The surface this binder covers is mostly helical, with adjoining loops, and presents a mixture of aromatic, small and positively charged side chains. It belongs to a DNA methyltransferase from the Terrabacteria group, and the sequence used may be just one domain of that protein.

Target sequence: MDRALAARMLEVVQDIPPGRVATYGDVAARAGSASPRFAGWVLAHLSDETTPWHRVIRADGRLVAALREEQSRRLRTEGVPVDDGRVDLAHYRLRE

The binder is a nanobody, with three variable loops, CDR1 to CDR3, on a supporting framework.

Starting sequence: QVQLQESGGGLVQAGGSLRLSCAASGSIRSIDFMGWYRQAPGKLRELVAAISSEGDAYYADSVKGRFTISRDNAKNTVYLQMNSLKAEDTAVYYCNAHIEDDDIWVDYWGQGTQVTVSS

Backbone model:
Amino acid sequence: MDRALAARMLEVVQDIPPGRVATYGDVAARAGSASPRFAGWVLAHLSDETTPWHRVIRADGRLVAALREEQSRRLRTEGVPVDDGRVDLAHYRLRE
Amino acid sequence: QVQLQESGGGLVQAGGSLRLSCAASGSIRSIDFMGWYRQAPGKLRELVAAISSEGDAYYADSVKGRFTISRDNAKNTVYLQMNSLKAEDTAVYYCNAHIEDDDIWVDYWGQGTQVTVSS
């Protein structure tokens, strides 16, 4: 179900602790989907003010340009460094 | 930039059907998602349906089973087949195109087409 998948993706995002990040692919995989693009769409169109969307980033560690300023501020407040629009995934990515 | 042109709106009796179309034109890169939103007077704009370039569709609960979204990627056109229409479906329907290109997420919107369902 597309609605059940979107809800699972939002739940995956809610469970990312402060100080950690996930990629759009991580969100999709944990929700049972092969579609990082759908995860991106879900966050863009279905998030609310309680959704920690700022903890989700691109697979190359970059922040989305349109969100970069706000996302950087929120991540830095949580102890995640952002350098030139990029997060060190090796250090801050959710562990399996 | 991208321009979106909706068509197919109108007046229809409850229980009837209507098909909306929306064609995208202009400086078009690959469009990741196309979709339909609607706004009734005094209400916020709400998602109705969306479809990915791979054909994966998402529907609001209020329309699931009654509406079908489809797209023609070669024509950059999205369709909304609306069956079993109810008075609560009365709204202006807006086409949306969501483009993710490298570091840019951009949403483009049409001007809207009125759908009126008489009881």

All structures and binding outcomes here are computed, not measured. Residues are numbered sequentially along each chain, not by an antibody scheme. Each trial makes replacements in the baseline, the best binder so far.

Trial 1 puts glutamate in place of Asp107 in CDR3. The starting design has no reliable placement on the target, so its contacts are unknown. After this replacement, the binder is predicted to lose affinity relative to the baseline. The variant cannot be placed either, leaving the loss unexplained.

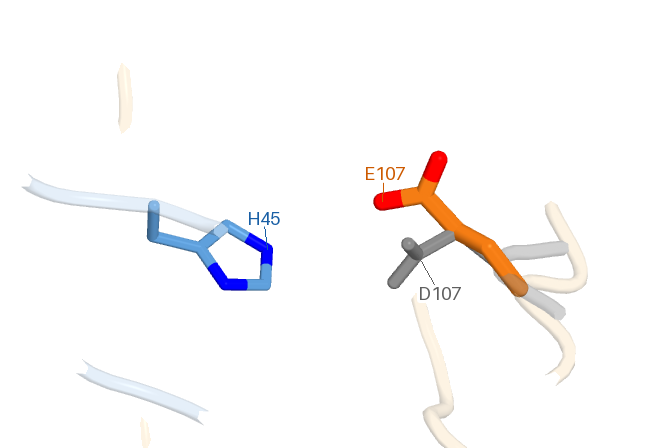
Glutamate in place of Asp107 is shown with target His45, the old side chain in gray, the new in orange and the target in blue. Each close-up shows one of several predicted models, with close polar atoms joined by dashes; the description keeps to bonds found in a majority of the models.

Trial 2 puts lysine in place of Tyr58 in CDR2, again with no known contacts. As far as predicted binding goes, the replacement is detrimental. An aromatic ring gives way to a flexible, charged chain, but no dependable pose shows why that matters.

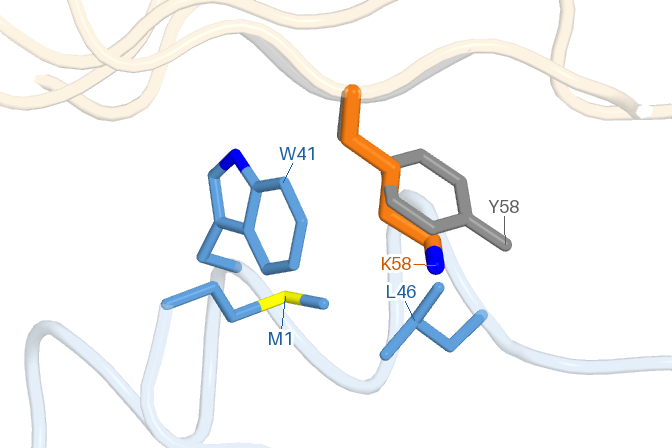
Lysine in place of Tyr58 is shown with target Met1, Trp41 and Leu46, the old binder laid onto the new pose.

Trial 3 combines methionine in place of Phe33 in CDR1 with alanine in place of Asp102 in CDR3. The pair is expected to leave affinity roughly intact. The pose is still uncertain, and the starting design remains the baseline.

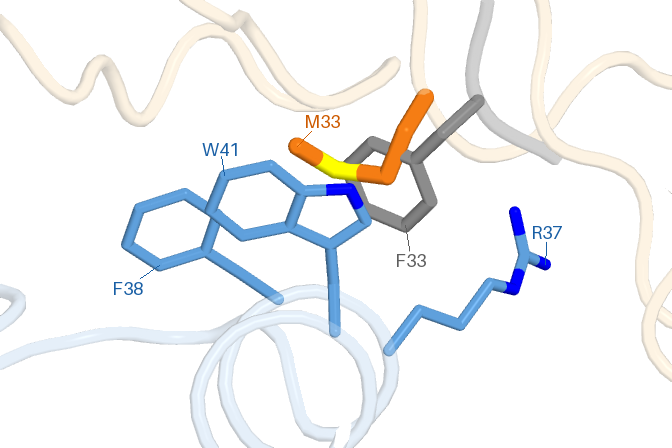
Methionine in place of Phe33 is shown with target Arg37, Phe38 and Trp41.

Trial 4 puts aspartate in place of Ile104 and phenylalanine in place of Trp105, CDR3 neighbors with no established partners. With these replacements, the modelled interaction is reinforced, and both are carried forward. A credible pose now emerges: Asp104 rests against the target's Ala65 and Ala66 and hydrogen-bonds to the latter's backbone, while Phe105 meets target Val64. A carboxylate can accept backbone hydrogen bonds as isoleucine's side chain cannot, and the smaller ring may fit more easily, but the two effects cannot be separated.

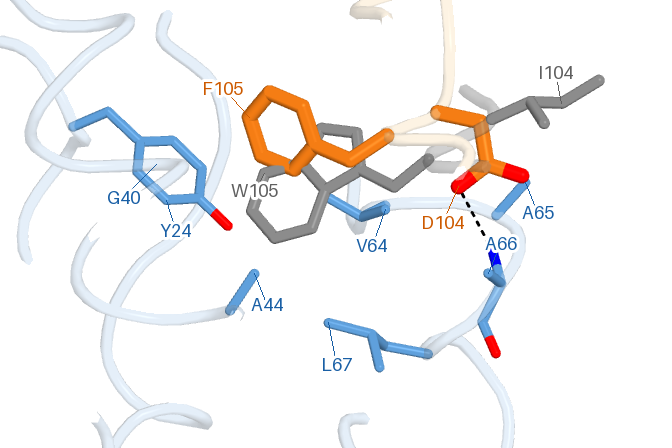
Aspartate in place of Ile104 and phenylalanine in place of Trp105 are shown with target residues including Tyr24, Val64, Ala65 and Ala66.

Trial 5 puts serine in place of Asp56, a CDR2 residue lying against target Met1, and phenylalanine in place of His98, a CDR3 residue that contacts target Trp41 and hydrogen-bonds to target His45. After these replacements, the binder shows a predicted gain in affinity and becomes the baseline. Ser56 keeps the Met1 contact and adds hydrogen bonds to its backbone. Phe98 spreads across the target's Gly40, Trp41, Ala44 and His45, although binder Phe105 leaves target Val64. Better coverage of the helix, the new hydrogen bonds, or both could be responsible.

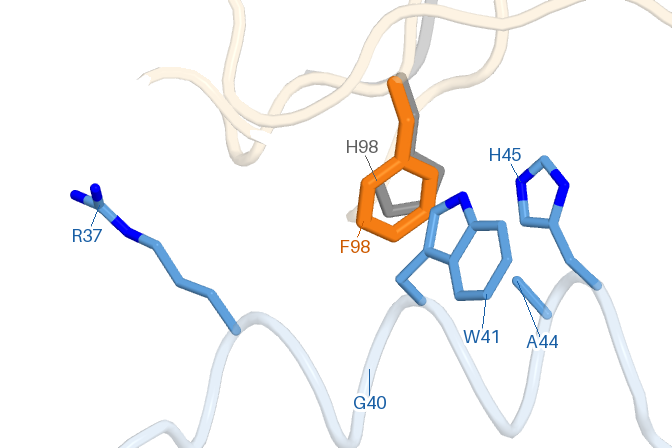
Phenylalanine in place of His98 is shown with target Arg37, Gly40, Trp41, Ala44 and His45.

Trial 6 puts serine in place of Phe98, the ring covering that helix. For predicted binding, this is severely detrimental. The binder no longer has a reliable pose. Glycine and alanine leave a shallow patch beside the target's rings, and serine is probably too small and polar to fill it.

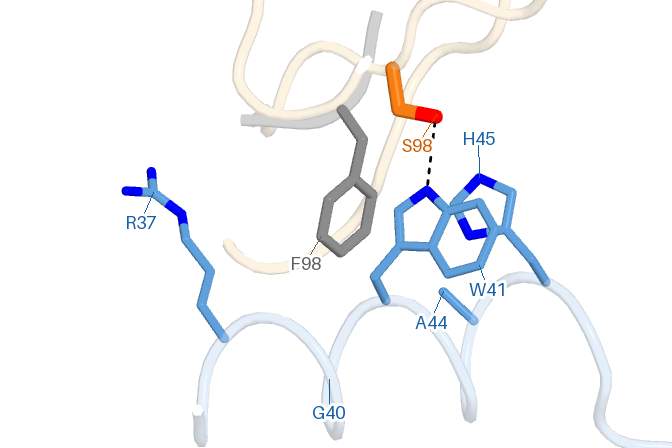
Serine in place of Phe98 is shown with target Arg37, Gly40, Trp41, Ala44 and His45.

Trial 7 puts threonine in place of the same Phe98. This replacement is expected to lower affinity sharply. The pose again becomes uncertain, suggesting that one more methyl group is no substitute for a broad nonpolar face.

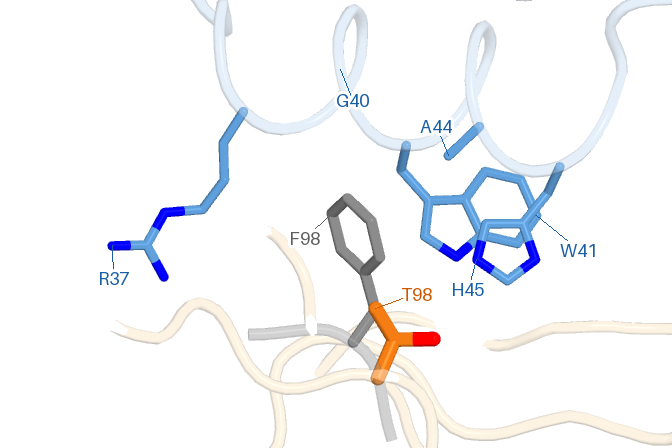
Threonine in place of Phe98 is shown with target Arg37, Gly40, Trp41, Ala44 and His45.

Trial 8 pairs asparagine in place of Phe98 with methionine in place of Ile51, a CDR2 residue that only grazes target Met1. With both, the modelled interaction is badly undermined. No trustworthy pose remains. This fits the other small polar residues tried at position 98, though Met51 may contribute.

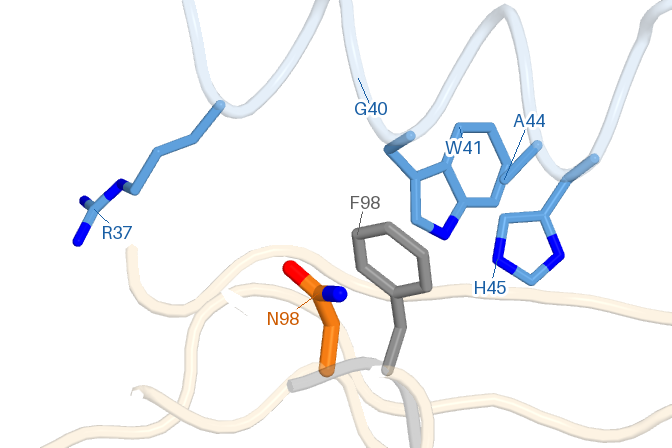
Asparagine in place of Phe98 is shown with target Arg37, Gly40, Trp41, Ala44 and His45.

Trial 9 puts histidine in place of Tyr59 in CDR2, whose backbone hydrogen-bonds to target Arg3, and tryptophan in place of Phe105, which now lies on target Tyr24 and Gly40. After these replacements, the binder shows a computed loss in affinity. His59 only brushes Arg3, and Trp105 leans on target Arg37 instead of its predecessor's partners. The larger ring may fit poorly, but the missing hydrogen bond could also explain the loss.

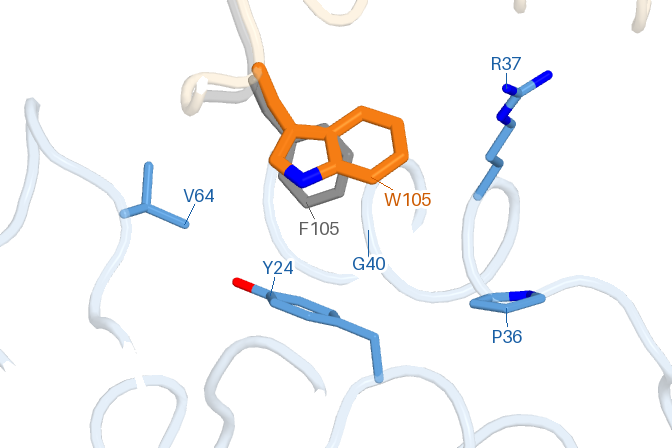
Tryptophan in place of Phe105 is shown with target Tyr24, Pro36, Arg37, Gly40 and Val64.

Trial 10 puts tyrosine in place of Phe33, which sits among the target's Met1, Arg37, Phe38 and Trp41. As far as predicted binding goes, this is beneficial, and Tyr33 is kept. It touches the same residues, while binder Ser56 loses its backbone-to-backbone bond with Met1. The hydroxyl may suit a partly polar rim, but the contacts do not explain the gain.

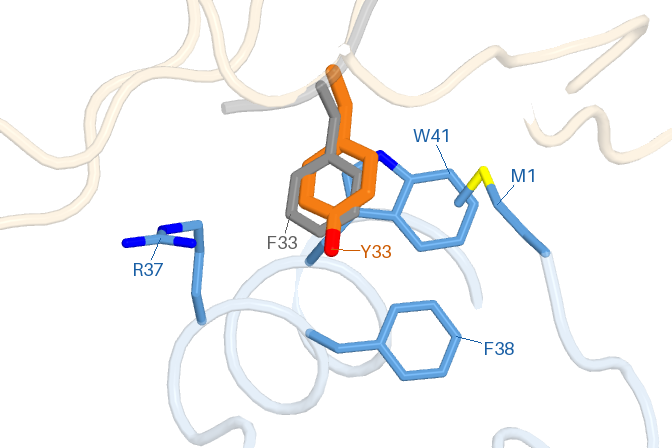
Tyrosine in place of Phe33 is shown with target Met1, Arg37, Phe38 and Trp41.

Trial 11 puts alanine in place of Asn96, which lies at the start of CDR3 and scarcely reaches target His45. The replacement is expected to lower affinity greatly. The binder can no longer be placed with confidence. So slight a contact hardly accounts for this; Asn96 may instead support the loop's shape.

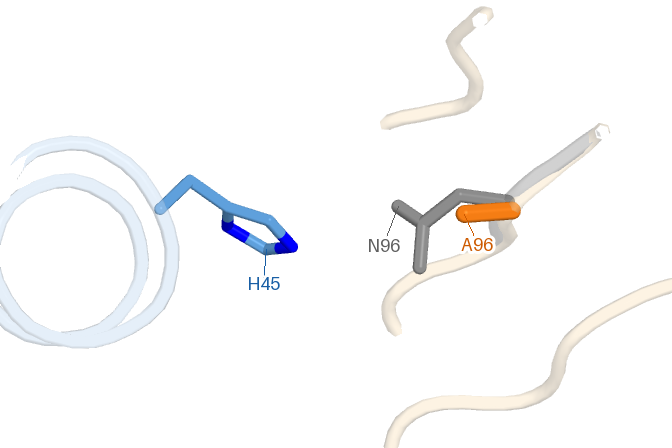
Alanine in place of Asn96 is shown with target His45, the variant laid onto the earlier design's pose.

Trial 12 puts glutamate in place of Asp103 in CDR3, whose backbone hydrogen-bonds to target Arg58. Due to this replacement, the modelled interaction is reinforced, giving a new baseline. Glu103 lies against Arg58 and hydrogen-bonds to the backbone of target Ala59. Elsewhere, binder Glu100 gains contact with target Arg37, and binder Asp104 loses contact with target Val64. The extra methylene probably lets the same charge reach a better position.

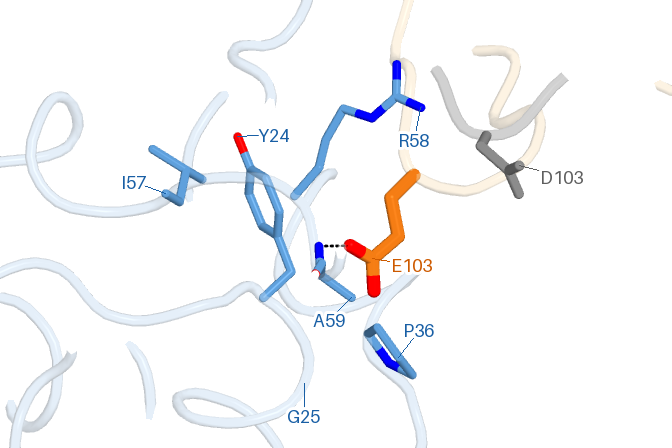
Glutamate in place of Asp103 is shown with target residues including Tyr24, Pro36, Arg58 and Ala59.

Trial 13 puts valine in place of Phe105, which in this baseline touches target Tyr24, Gly40 and Val64. Afterward, the binder shows a large predicted loss in affinity. Val105 merely skims target Val64 and Ala66, and the binder's Tyr33, Ala50 and Glu103 lose their packing against the target's Arg37, Met1 and Arg58, respectively. Valine seems too short to span the site, loosening the wider interface.

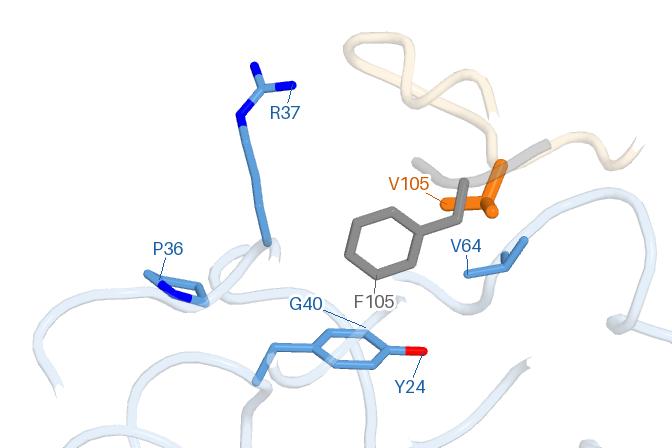
Valine in place of Phe105 is shown with target Tyr24, Pro36, Arg37, Gly40 and Val64.

Trial 14 puts aspartate in place of Ser53, a CDR2 residue with no consistent target contact. This is expected to raise affinity, and Asp53 joins the baseline. It forms a salt bridge with target Arg37, so the likely benefit is a new charge pair that sacrifices no existing contact.

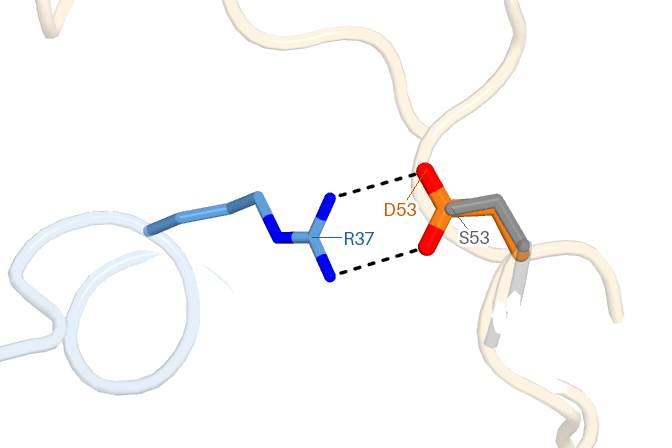
Aspartate in place of Ser53 is shown with target Arg37.

Trial 15 puts aspartate in place of Ser56, which hydrogen-bonds to the backbone of target Met1, and leucine in place of Asp104, which now forms a salt bridge with target Arg58 and a hydrogen bond to the backbone of target Ala65. For predicted binding, the pair is strongly detrimental. Asp56 touches Met1 without the hydrogen bond, and Leu104 hardly meets Arg58. Binder Tyr58 gains a hydrogen bond to target Arg3, but binder Phe105 slips off target Val64. The lost polar bonds probably dominate, though neither replacement can be blamed alone.

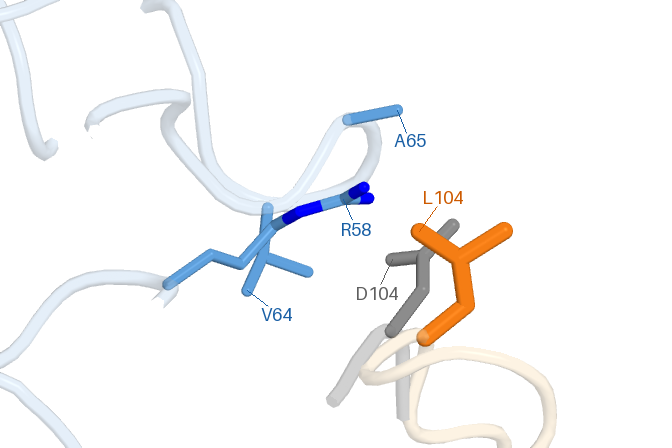
Leucine in place of Asp104 is shown with target Arg58, Val64 and Ala65.

Trial 16 puts arginine in place of Phe105, the ring against target Tyr24, Gly40 and Val64. Due to this replacement, the computed interaction is severely undermined. Yet Arg105 keeps those partners and even hydrogen-bonds to Tyr24. Around it, binder Asp102 and Asp104 gain contacts, while binder Glu100 leaves target Arg37 and binder Glu103 loses its hold on target Arg58 and Ala59. A positive charge near the target's arginines may unsettle this acidic loop.

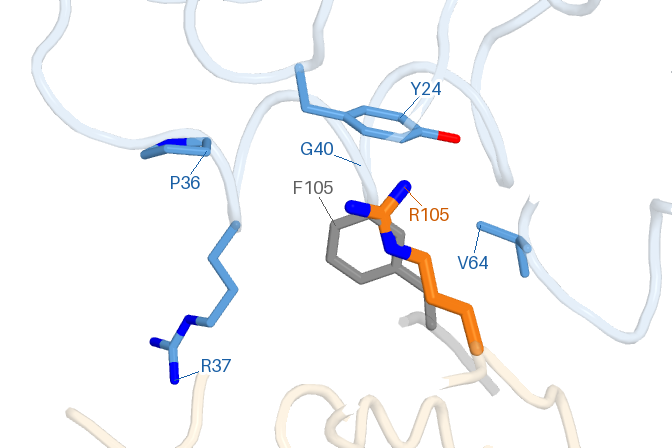
Arginine in place of Phe105 is shown with target Tyr24, Pro36, Arg37, Gly40 and Val64.

Trial 17 puts histidine in place of Tyr33, which touches target Met1, Arg37, Phe38 and Trp41, and aspartate in place of Tyr59, whose backbone bonds to target Arg3. After both, the binder is predicted to fall far below the baseline in affinity. Asp59 preserves the backbone bond, but His33 retains only Trp41. Binder Ser56 and Glu100 also part from target Met1 and Arg37, respectively. The smaller, more polar ring is a plausible cause, although Asp59 may share in it.

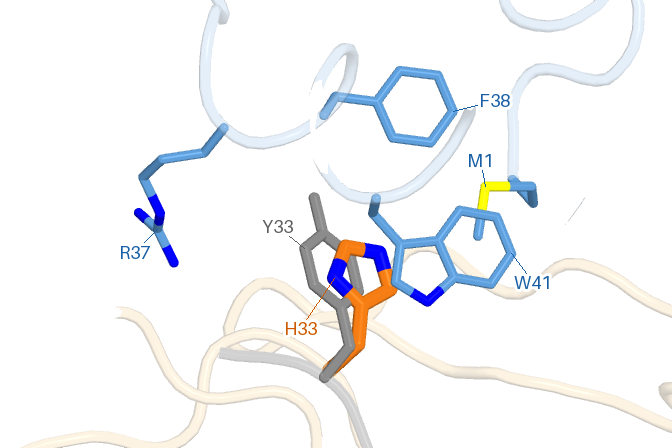
Histidine in place of Tyr33 is shown with target Met1, Arg37, Phe38 and Trp41.

The best design overall comes from trial 14 and carries Tyr33, Asp53, Ser56, Phe98, Glu103, Asp104 and Phe105. It is predicted to bind far better than the start, with a confidently modelled interface.

Final sequence: QVQLQESGGGLVQAGGSLRLSCAASGSIRSIDYMGWYRQAPGKLRELVAAISDEGSAYYADSVKGRFTISRDNAKNTVYLQMNSLKAEDTAVYYCNAFIEDDEDFVDYWGQGTQVTVSS

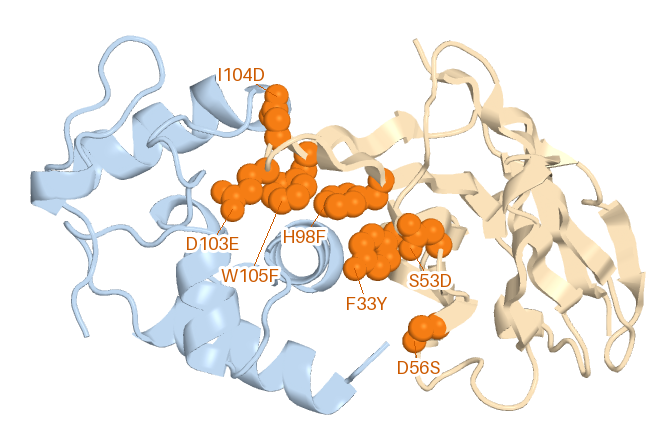
The final complex is shown with the target in pale blue, the binder in pale orange and the side chains that differ from the start as orange spheres.

Against this target, the predictions favor an aromatic core bordered by acids. The core is the binder's Phe98 across target Gly40, Trp41 and His45, its Tyr33 against target Met1, Arg37, Phe38 and Trp41, and its Phe105 between target Tyr24 and Val64. At the border, binder Asp32 and Asp53 pair with target Arg37, binder Asp61 pairs with target Arg3, and binder Glu103 and Asp104 engage target Arg58 and nearby backbone. The predictions also favor keeping the binder's Asn96 and Tyr58 and, less certainly, Ser56. They disfavor small polar residues at binder position 98, valine or arginine at 105, and glutamate at 107. Histidine at 33, leucine at 104 and tryptophan at 105 also look unfavorable, though each is judged only alongside another replacement.